# Shaping a nanobody interface against beta-lactamase

The target was a beta-lactamase from Gastropoda: MLQGCHRLADFLEAVKKEFEMAATIFKTNCDNNKYGHSCFKYGNYKMVGRGGGKDIYQGLDYYLKGCEQEYIPACYNAGRLLQSEQLGSFHNPAKALHLLQHACDQKHAASCYQISGWFIKGVTGIPKDMTKAFEYSKKACDLGDCYSCSNLSQMYKKGEGVEKDAKLAEQYRRRAKELYEEMVEVRRNLELNQ

Starting nanobody, numbered sequentially along the chain: QVQLVESGGGSVQPGESLRLSCQASGRISDNLIMAWYRQAPGKQRELVARILSAGLAGYGDSAWGRFTISRDNTRNTVYLQMTSLNVEDTAVYYCNGEDYGGSTLEPREQYWGRGTQVTVSS

Here is the predicted structure of the unmutated complex.
């Protein structure tokens, strides 16, 4: 039932382009069946106004519901939104960090990368911390994130958050290049097949 | 379609606490952002607190650190726990339900209670 309803909505979206009906099924499957992937899809629809009106608060609400059901991409999207000051009274850096830490612990590379970026720059409610920036950059690079590997190279080159090490700086620079080239190749193949 | 009835207002002294309740009747959409607003005599209505159906709360400046909004979906009830009250908190407190603006067959709108008076005086 849960996967079946989700697959029907995916079919309506991808093949029939029946976005209003797909949105309704995703929402209902989230609300009634607590299927985290459906919660995430409905959140996406609300963020861009697909199959209905755009509403970032409803998008956030459904990402939170999806995250509660351990659909990790929903945790990532909710965490990024909660750091935005444009959410006004819902802006919540502590919860943003918590959700992304959870996603990072579940091997979501983009979440680890995003946390490292917040610690590198210092953002509202999350002060700059190059030791933590190094920690999360390492996790993201180990999970295959090329941008984090590039950041690690610079950290080793400059001695930021870690002792300077020119040899490791070069090793991570090469790793970042390898991962970047792999990423570009995968995206090119997806574009050719679509 | 949704009717909101506030309760729990009254007169208290500075420093005391009150708990406001908002009972909803009719169908409550999971799409509603529930909120408390207040309006003091001669002032504009201002946001006190909001809560998403997922339970995330947000607060206006006047409520920060002193008030807590909560939601009990089983009872179709929203609460505002107010502590450390002062005379500036004297106002009519309104329960509000606001649609997210989702895709529906009918336009959604805001729902307002009639309000409950809170008076803080010595």

All structures and binding effects described here were predicted by a model, not observed in experiments.

## The CDR2 and CDR3 loops

The first variant carried Arg50Val, replacing a CDR2 arginine that lay against target Phe90. The modelled interface deteriorated. No reliable pose emerged, perhaps because valine was too short to cover the ring, and the starting sequence remained the working design.

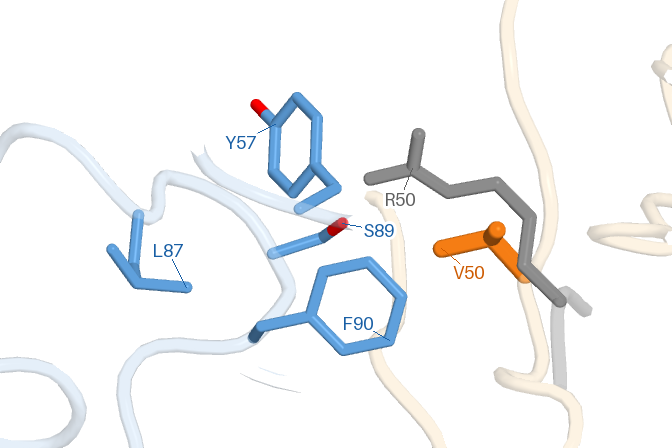
Arg50Val near target Tyr57, Leu87, Ser89 and Phe90, with the old side chain gray, the new one orange and target residues blue. Throughout, dashed lines are the polar contacts of just the one model drawn; the discussion ignores those that don't recur across predictions.

Gly101Lys changed a CDR3 residue with no stable target contact. It outperformed the start by a wide margin in silico and became the working design. The lysine found no steady partner either, but binder Leu32 settled against target Tyr57, Gln58 and Asp61, while binder Ser53 and Tyr100 each lost some contact with Asp61. The benefit may have been indirect, through a stiffer or more positively charged loop.

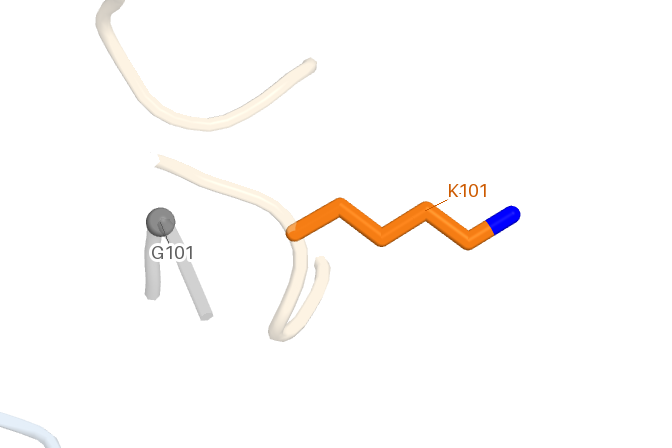
Gly101Lys, with the old binder laid onto the new pose and no target residue close enough to draw.

Leu52Arg + Ser53Tyr + Gly58Asn altered CDR2. Leu52 had rested on target Leu60, Asp61 and Phe90, Ser53 had hydrogen-bonded to target Asp61 and Lys65, and Gly58 had grazed target Ser89 and Phe90. The combination was expected to hurt badly. It gave no dependable pose, possibly through crowding, though no single substitution could be blamed.

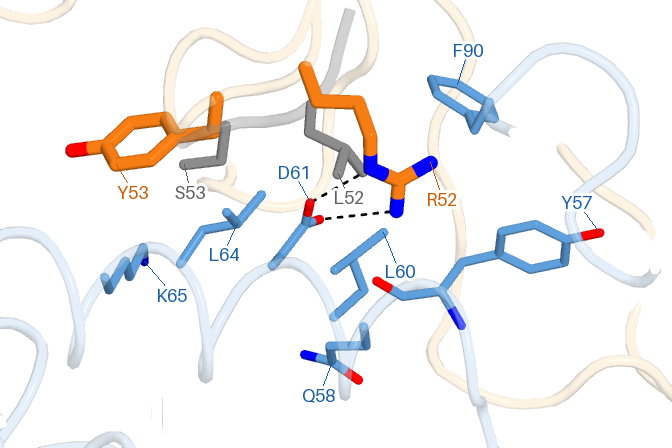
Leu52Arg and Ser53Tyr near target Leu60, Asp61, Lys65 and Phe90.

Tyr100Gln replaced a CDR3 tyrosine that contacted target Lys27, Gln58 and Tyr62 and hydrogen-bonded to Gln58, Asp61 and Lys65. The variant greatly underperformed in silico and could not be placed with confidence. Glutamine can form hydrogen bonds, but probably lacked the ring's reach and broad surface.

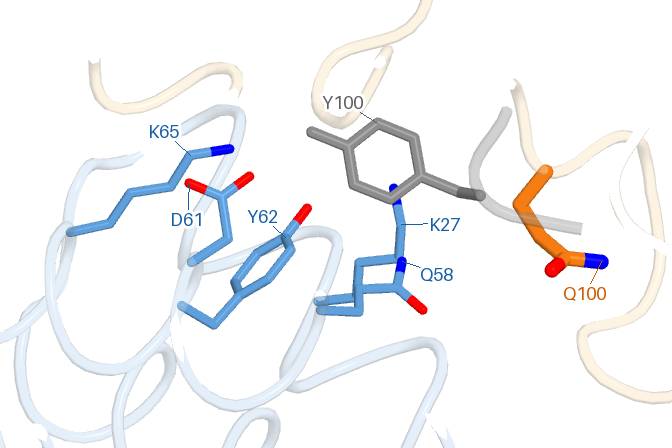
Tyr100Gln with target Lys27, Gln58, Asp61, Tyr62 and Lys65.

Leu52Gln + Leu56Phe + Ala57Pro changed binder residues around target Phe90. Both leucines had pressed against it, Leu56 also reaching target Leu64 and Leu82, whereas Ala57 only brushed it. The modelled interface deteriorated sharply, leaving no trustworthy pose. Lost hydrophobic contact, added bulk or proline's backbone constraint could each have contributed.

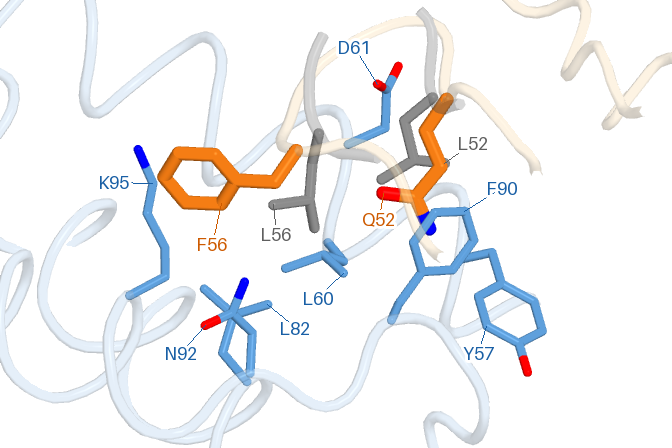
Leu56Phe and Leu52Gln laid onto the earlier pose, near target Leu60, Leu82 and Phe90.

Ala54Ser added a hydroxyl to a CDR2 residue that sat against target Asp61, Leu64 and Lys65, its backbone bonded to Asp61. This was expected to hurt. The serine gained a hydrogen bond to Asp61, but binder Leu32 lost its contacts and binder Asp30 approached the like-charged target Asp31. Those shifts may have outweighed the gain.

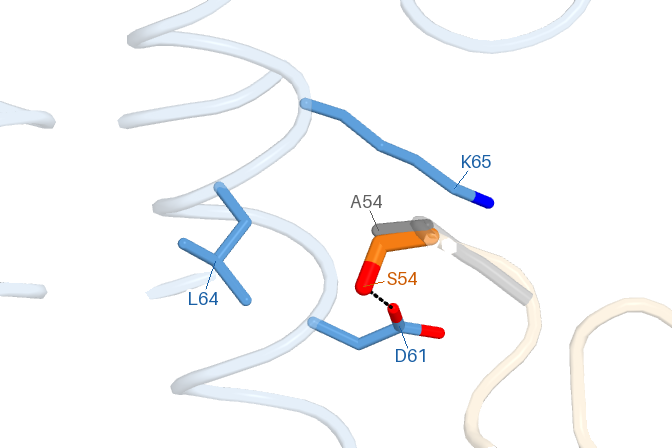
Ala54Ser beside target Asp61, Leu64 and Lys65.

Thr104Ile replaced a CDR3 threonine hydrogen-bonded to the backbone of target Lys54. In silico, it underperformed heavily. No convincing pose was found, plausibly because isoleucine put a larger, nonpolar group against polar backbone.

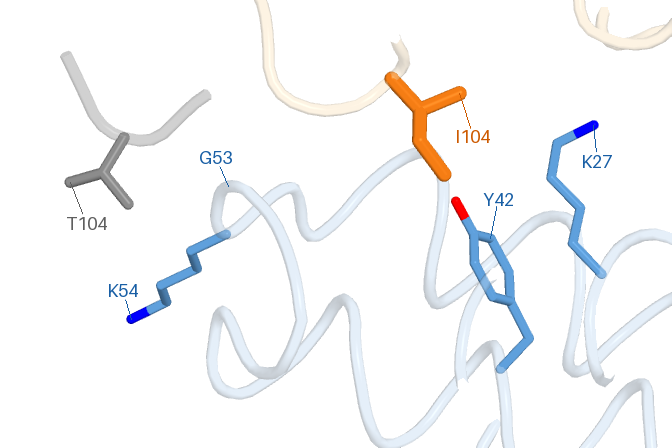
Thr104Ile laid onto the earlier pose, near target Lys27, Tyr42, Gly53 and Lys54.

## Around target Asp61 and Lys65

Ser53Val exchanged the binder serine that bonded to target Asp61 through its backbone and Lys65 through its hydroxyl. A large deterioration of the modelled interface followed, with no reliable pose. Valine's branched hydrocarbon probably suited these charged neighbours poorly.

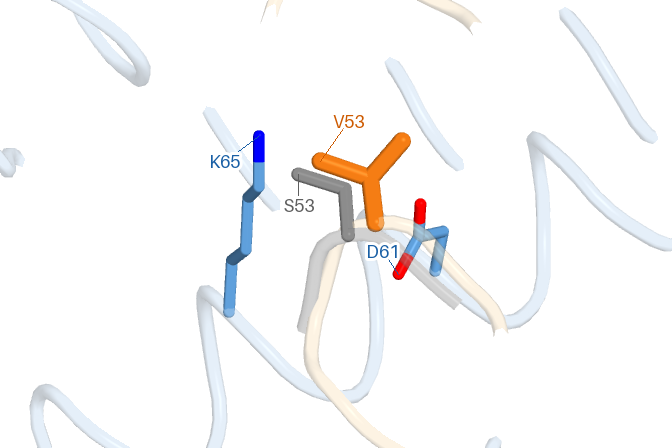
Ser53Val beside target Asp61 and Lys65.

Asp30Asn + Leu56His + Thr104Ser spanned all three CDRs. Asp30 had no steady partner, Leu56 touched target Leu64, Leu82 and Phe90, and Thr104 bonded to the target Lys54 backbone. The modelled interface improved, making this the working design.

Binder His56 kept the leucine's packing, reached target Asn92, and hydrogen-bonded to Lys95 and the Phe90 backbone. Binder Asn30 and Ser104 made only glancing contacts, while Tyr100 moved its hydrogen bond from target Asp61 to Asp55. Histidine's blend of flat surface and polar nitrogens offered a likely explanation, as did removing an acid near target Asp31, but neither was isolated.

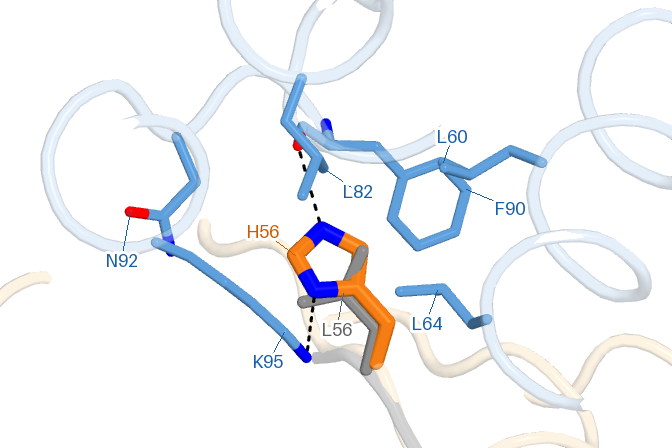
Leu56His among target Leu64, Leu82, Phe90, Asn92 and Lys95.

Ser53Tyr was then tried alone, with the serine's hydroxyl now bonded to both target Asp61 and Lys65. It was expected to hurt greatly. Tyrosine only skimmed those residues, which, together with the valine result, suggested that this position needed a hydroxyl on a short side chain.

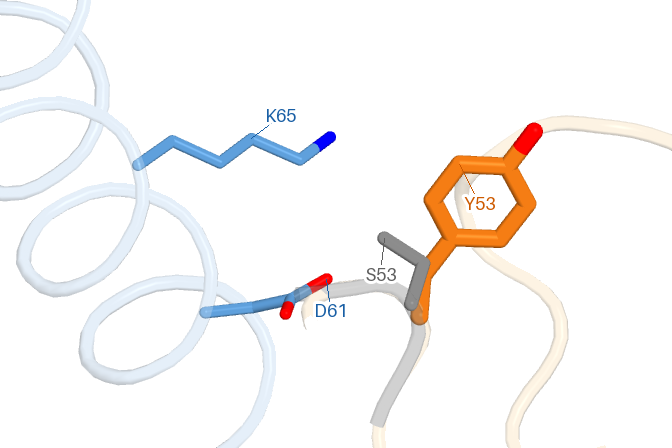
Ser53Tyr beside target Asp61 and Lys65.

## Target Phe90 and the neighbouring surface

Ile51Ala shortened a CDR2 residue in marginal contact with target Phe90. The variant underperformed in silico. Alanine grazed the ring just as lightly, while binder Tyr100 traded its hydrogen bond to target Asp55 for packing. The isoleucine may have supported the nanobody's own fold.

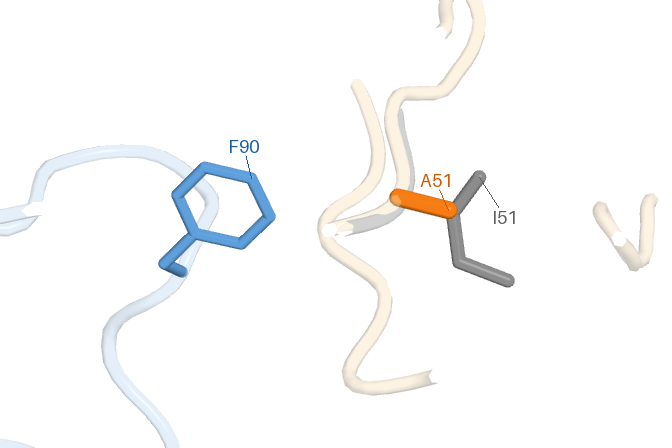
Ile51Ala near target Phe90.

Arg50Gln + Leu105Gly came next. Binder Arg50 by now lay on target Phe90 and hydrogen-bonded to Tyr57, Ser89 and the Leu87 backbone, while binder Leu105 touched target Gly52. The modelled interface deteriorated. Glutamine retained only target Ser89 and Phe90, and glycine had no lasting contact, so either loss could have mattered.

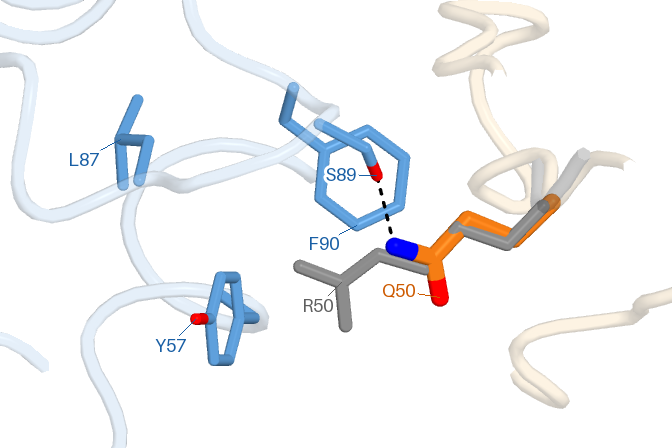
Arg50Gln with target Tyr57, Leu87, Ser89 and Phe90.

Asp99Leu replaced a CDR3 acid that made no consistent target contact. It was expected to help and was carried forward. Leucine also stayed off the target, but binder Tyr100 now lay against target Tyr57 and Gln58 and bonded to Asp61 instead of Asp55, while binder Leu105 left target Gly52. The substitution probably acted by reshaping the loop.

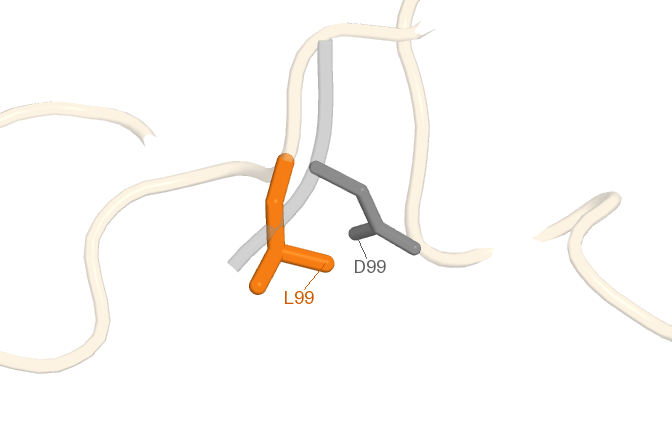
Asp99Leu, with no target residue close enough to draw.

Asn30Asp + His56Leu restored two starting residues. Asn30 had come to touch target Asp31 and bond to Lys65, and His56 still bonded to target Phe90 and Lys95. This variant underperformed severely in silico. Aspartate lost steady contact, perhaps repelled by target Asp31, and leucine packed without hydrogen bonds. Binder Asn31, Arg50 and Ser53 also lost bonds, suggesting that the pair had supported a wider polar network.

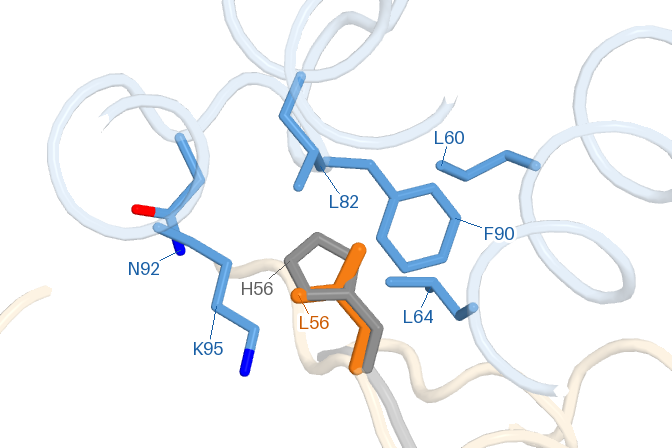
His56Leu among target Leu64, Leu82, Phe90, Asn92 and Lys95.

Ile33Leu moved a branch in the CDR1 side chain that contacted target Tyr57 and Phe90. The modelled interface deteriorated markedly. Leucine kept only Phe90, implying that shape mattered here as well as hydrophobicity.

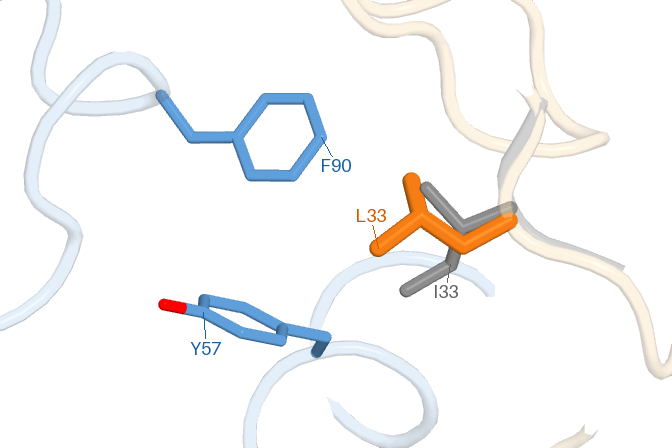
Ile33Leu with target Tyr57 and Phe90.

Ile51Glu put a charge where the binder's isoleucine lightly brushed target Phe90. It was expected to hurt substantially, and no credible pose emerged. Like the alanine result, this fitted a structural role for isoleucine, since burying a charge usually costs more than leaving a cavity.

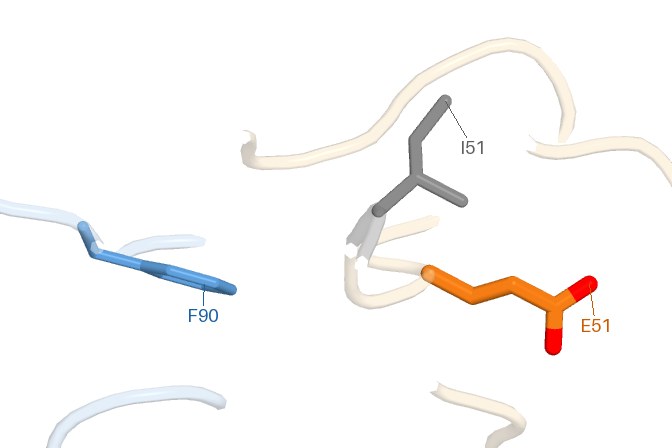
Ile51Glu near target Phe90.

## Backbone bonds to target Asp61 and Gly53

Ala54Ser + Gly102Ser changed binder residues whose backbones hydrogen-bonded to target Asp61 and Gly53, respectively. The pair outperformed the working design in silico and replaced it. Both backbone bonds survived, and Ser54 added a side-chain bond to target Asp61 while losing contact with Leu64. Ala54Ser alone had underperformed earlier, so the difference could have come from Ser102 or from the substitutions adopted in between; the contacts did not settle which.

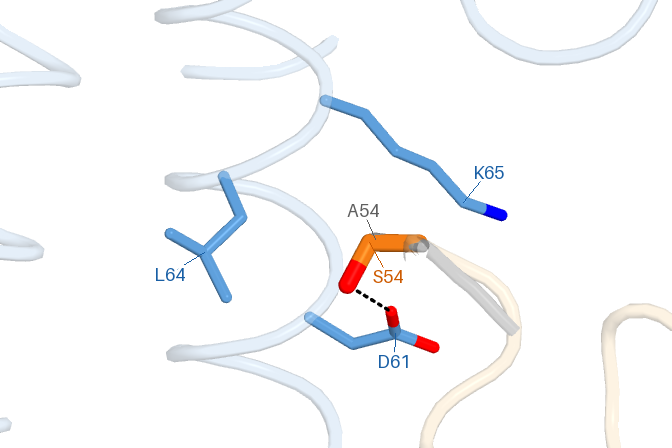
Ala54Ser beside target Asp61, Leu64 and Lys65.

## The whole interface

That last variant was the best overall, far outperforming the start in silico with a confidently predicted interface. It carried Asp30Asn + Ala54Ser + Leu56His + Asp99Leu + Gly101Lys + Gly102Ser + Thr104Ser.

Final sequence: QVQLVESGGGSVQPGESLRLSCQASGRISNNLIMAWYRQAPGKQRELVARILSSGHAGYGDSAWGRFTISRDNTRNTVYLQMTSLNVEDTAVYYCNGELYKSSSLEPREQYWGRGTQVTVSS

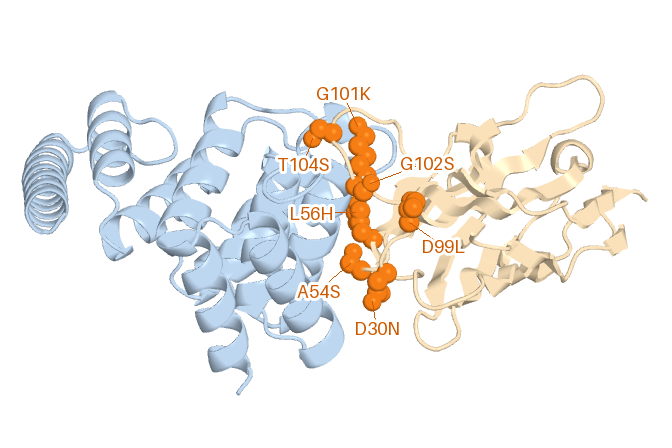
The final complex, with the target pale blue, the binder pale orange and side chains that differ from the start as orange spheres.

The predictions favored a binder that covered target Tyr57 and Phe90 with closely fitting side chains: isoleucine at 33, a long, hydrogen-bonding arginine at 50, and leucine at 52, although that leucine was never changed alone. At binder position 56 they favored histidine, which both packed and hydrogen-bonded, in company with a neutral asparagine at 30.

Target Asp61 and Lys65 were best met by a small hydroxyl at binder position 53, with Tyr100 also reaching Asp61 and serine at 54 depending on context. In CDR3, the models favored Leu99 and Lys101, though neither had a steady contact when introduced. In the final pose, the backbones of binder Lys101 and Ser102 and the hydroxyl of Ser104 held the target loop from Gly53 to Asp55, and binder Arg108 formed a salt bridge with Asp55.

The predictions argued against shortening binder Arg50, placing bulky or nonpolar residues at 53 or isoleucine at 104, removing the ring at 100, and restoring Asp30 together with Leu56. They also favored leaving binder Ile33 and Ile51 alone, however mild the change or slight the contact appeared.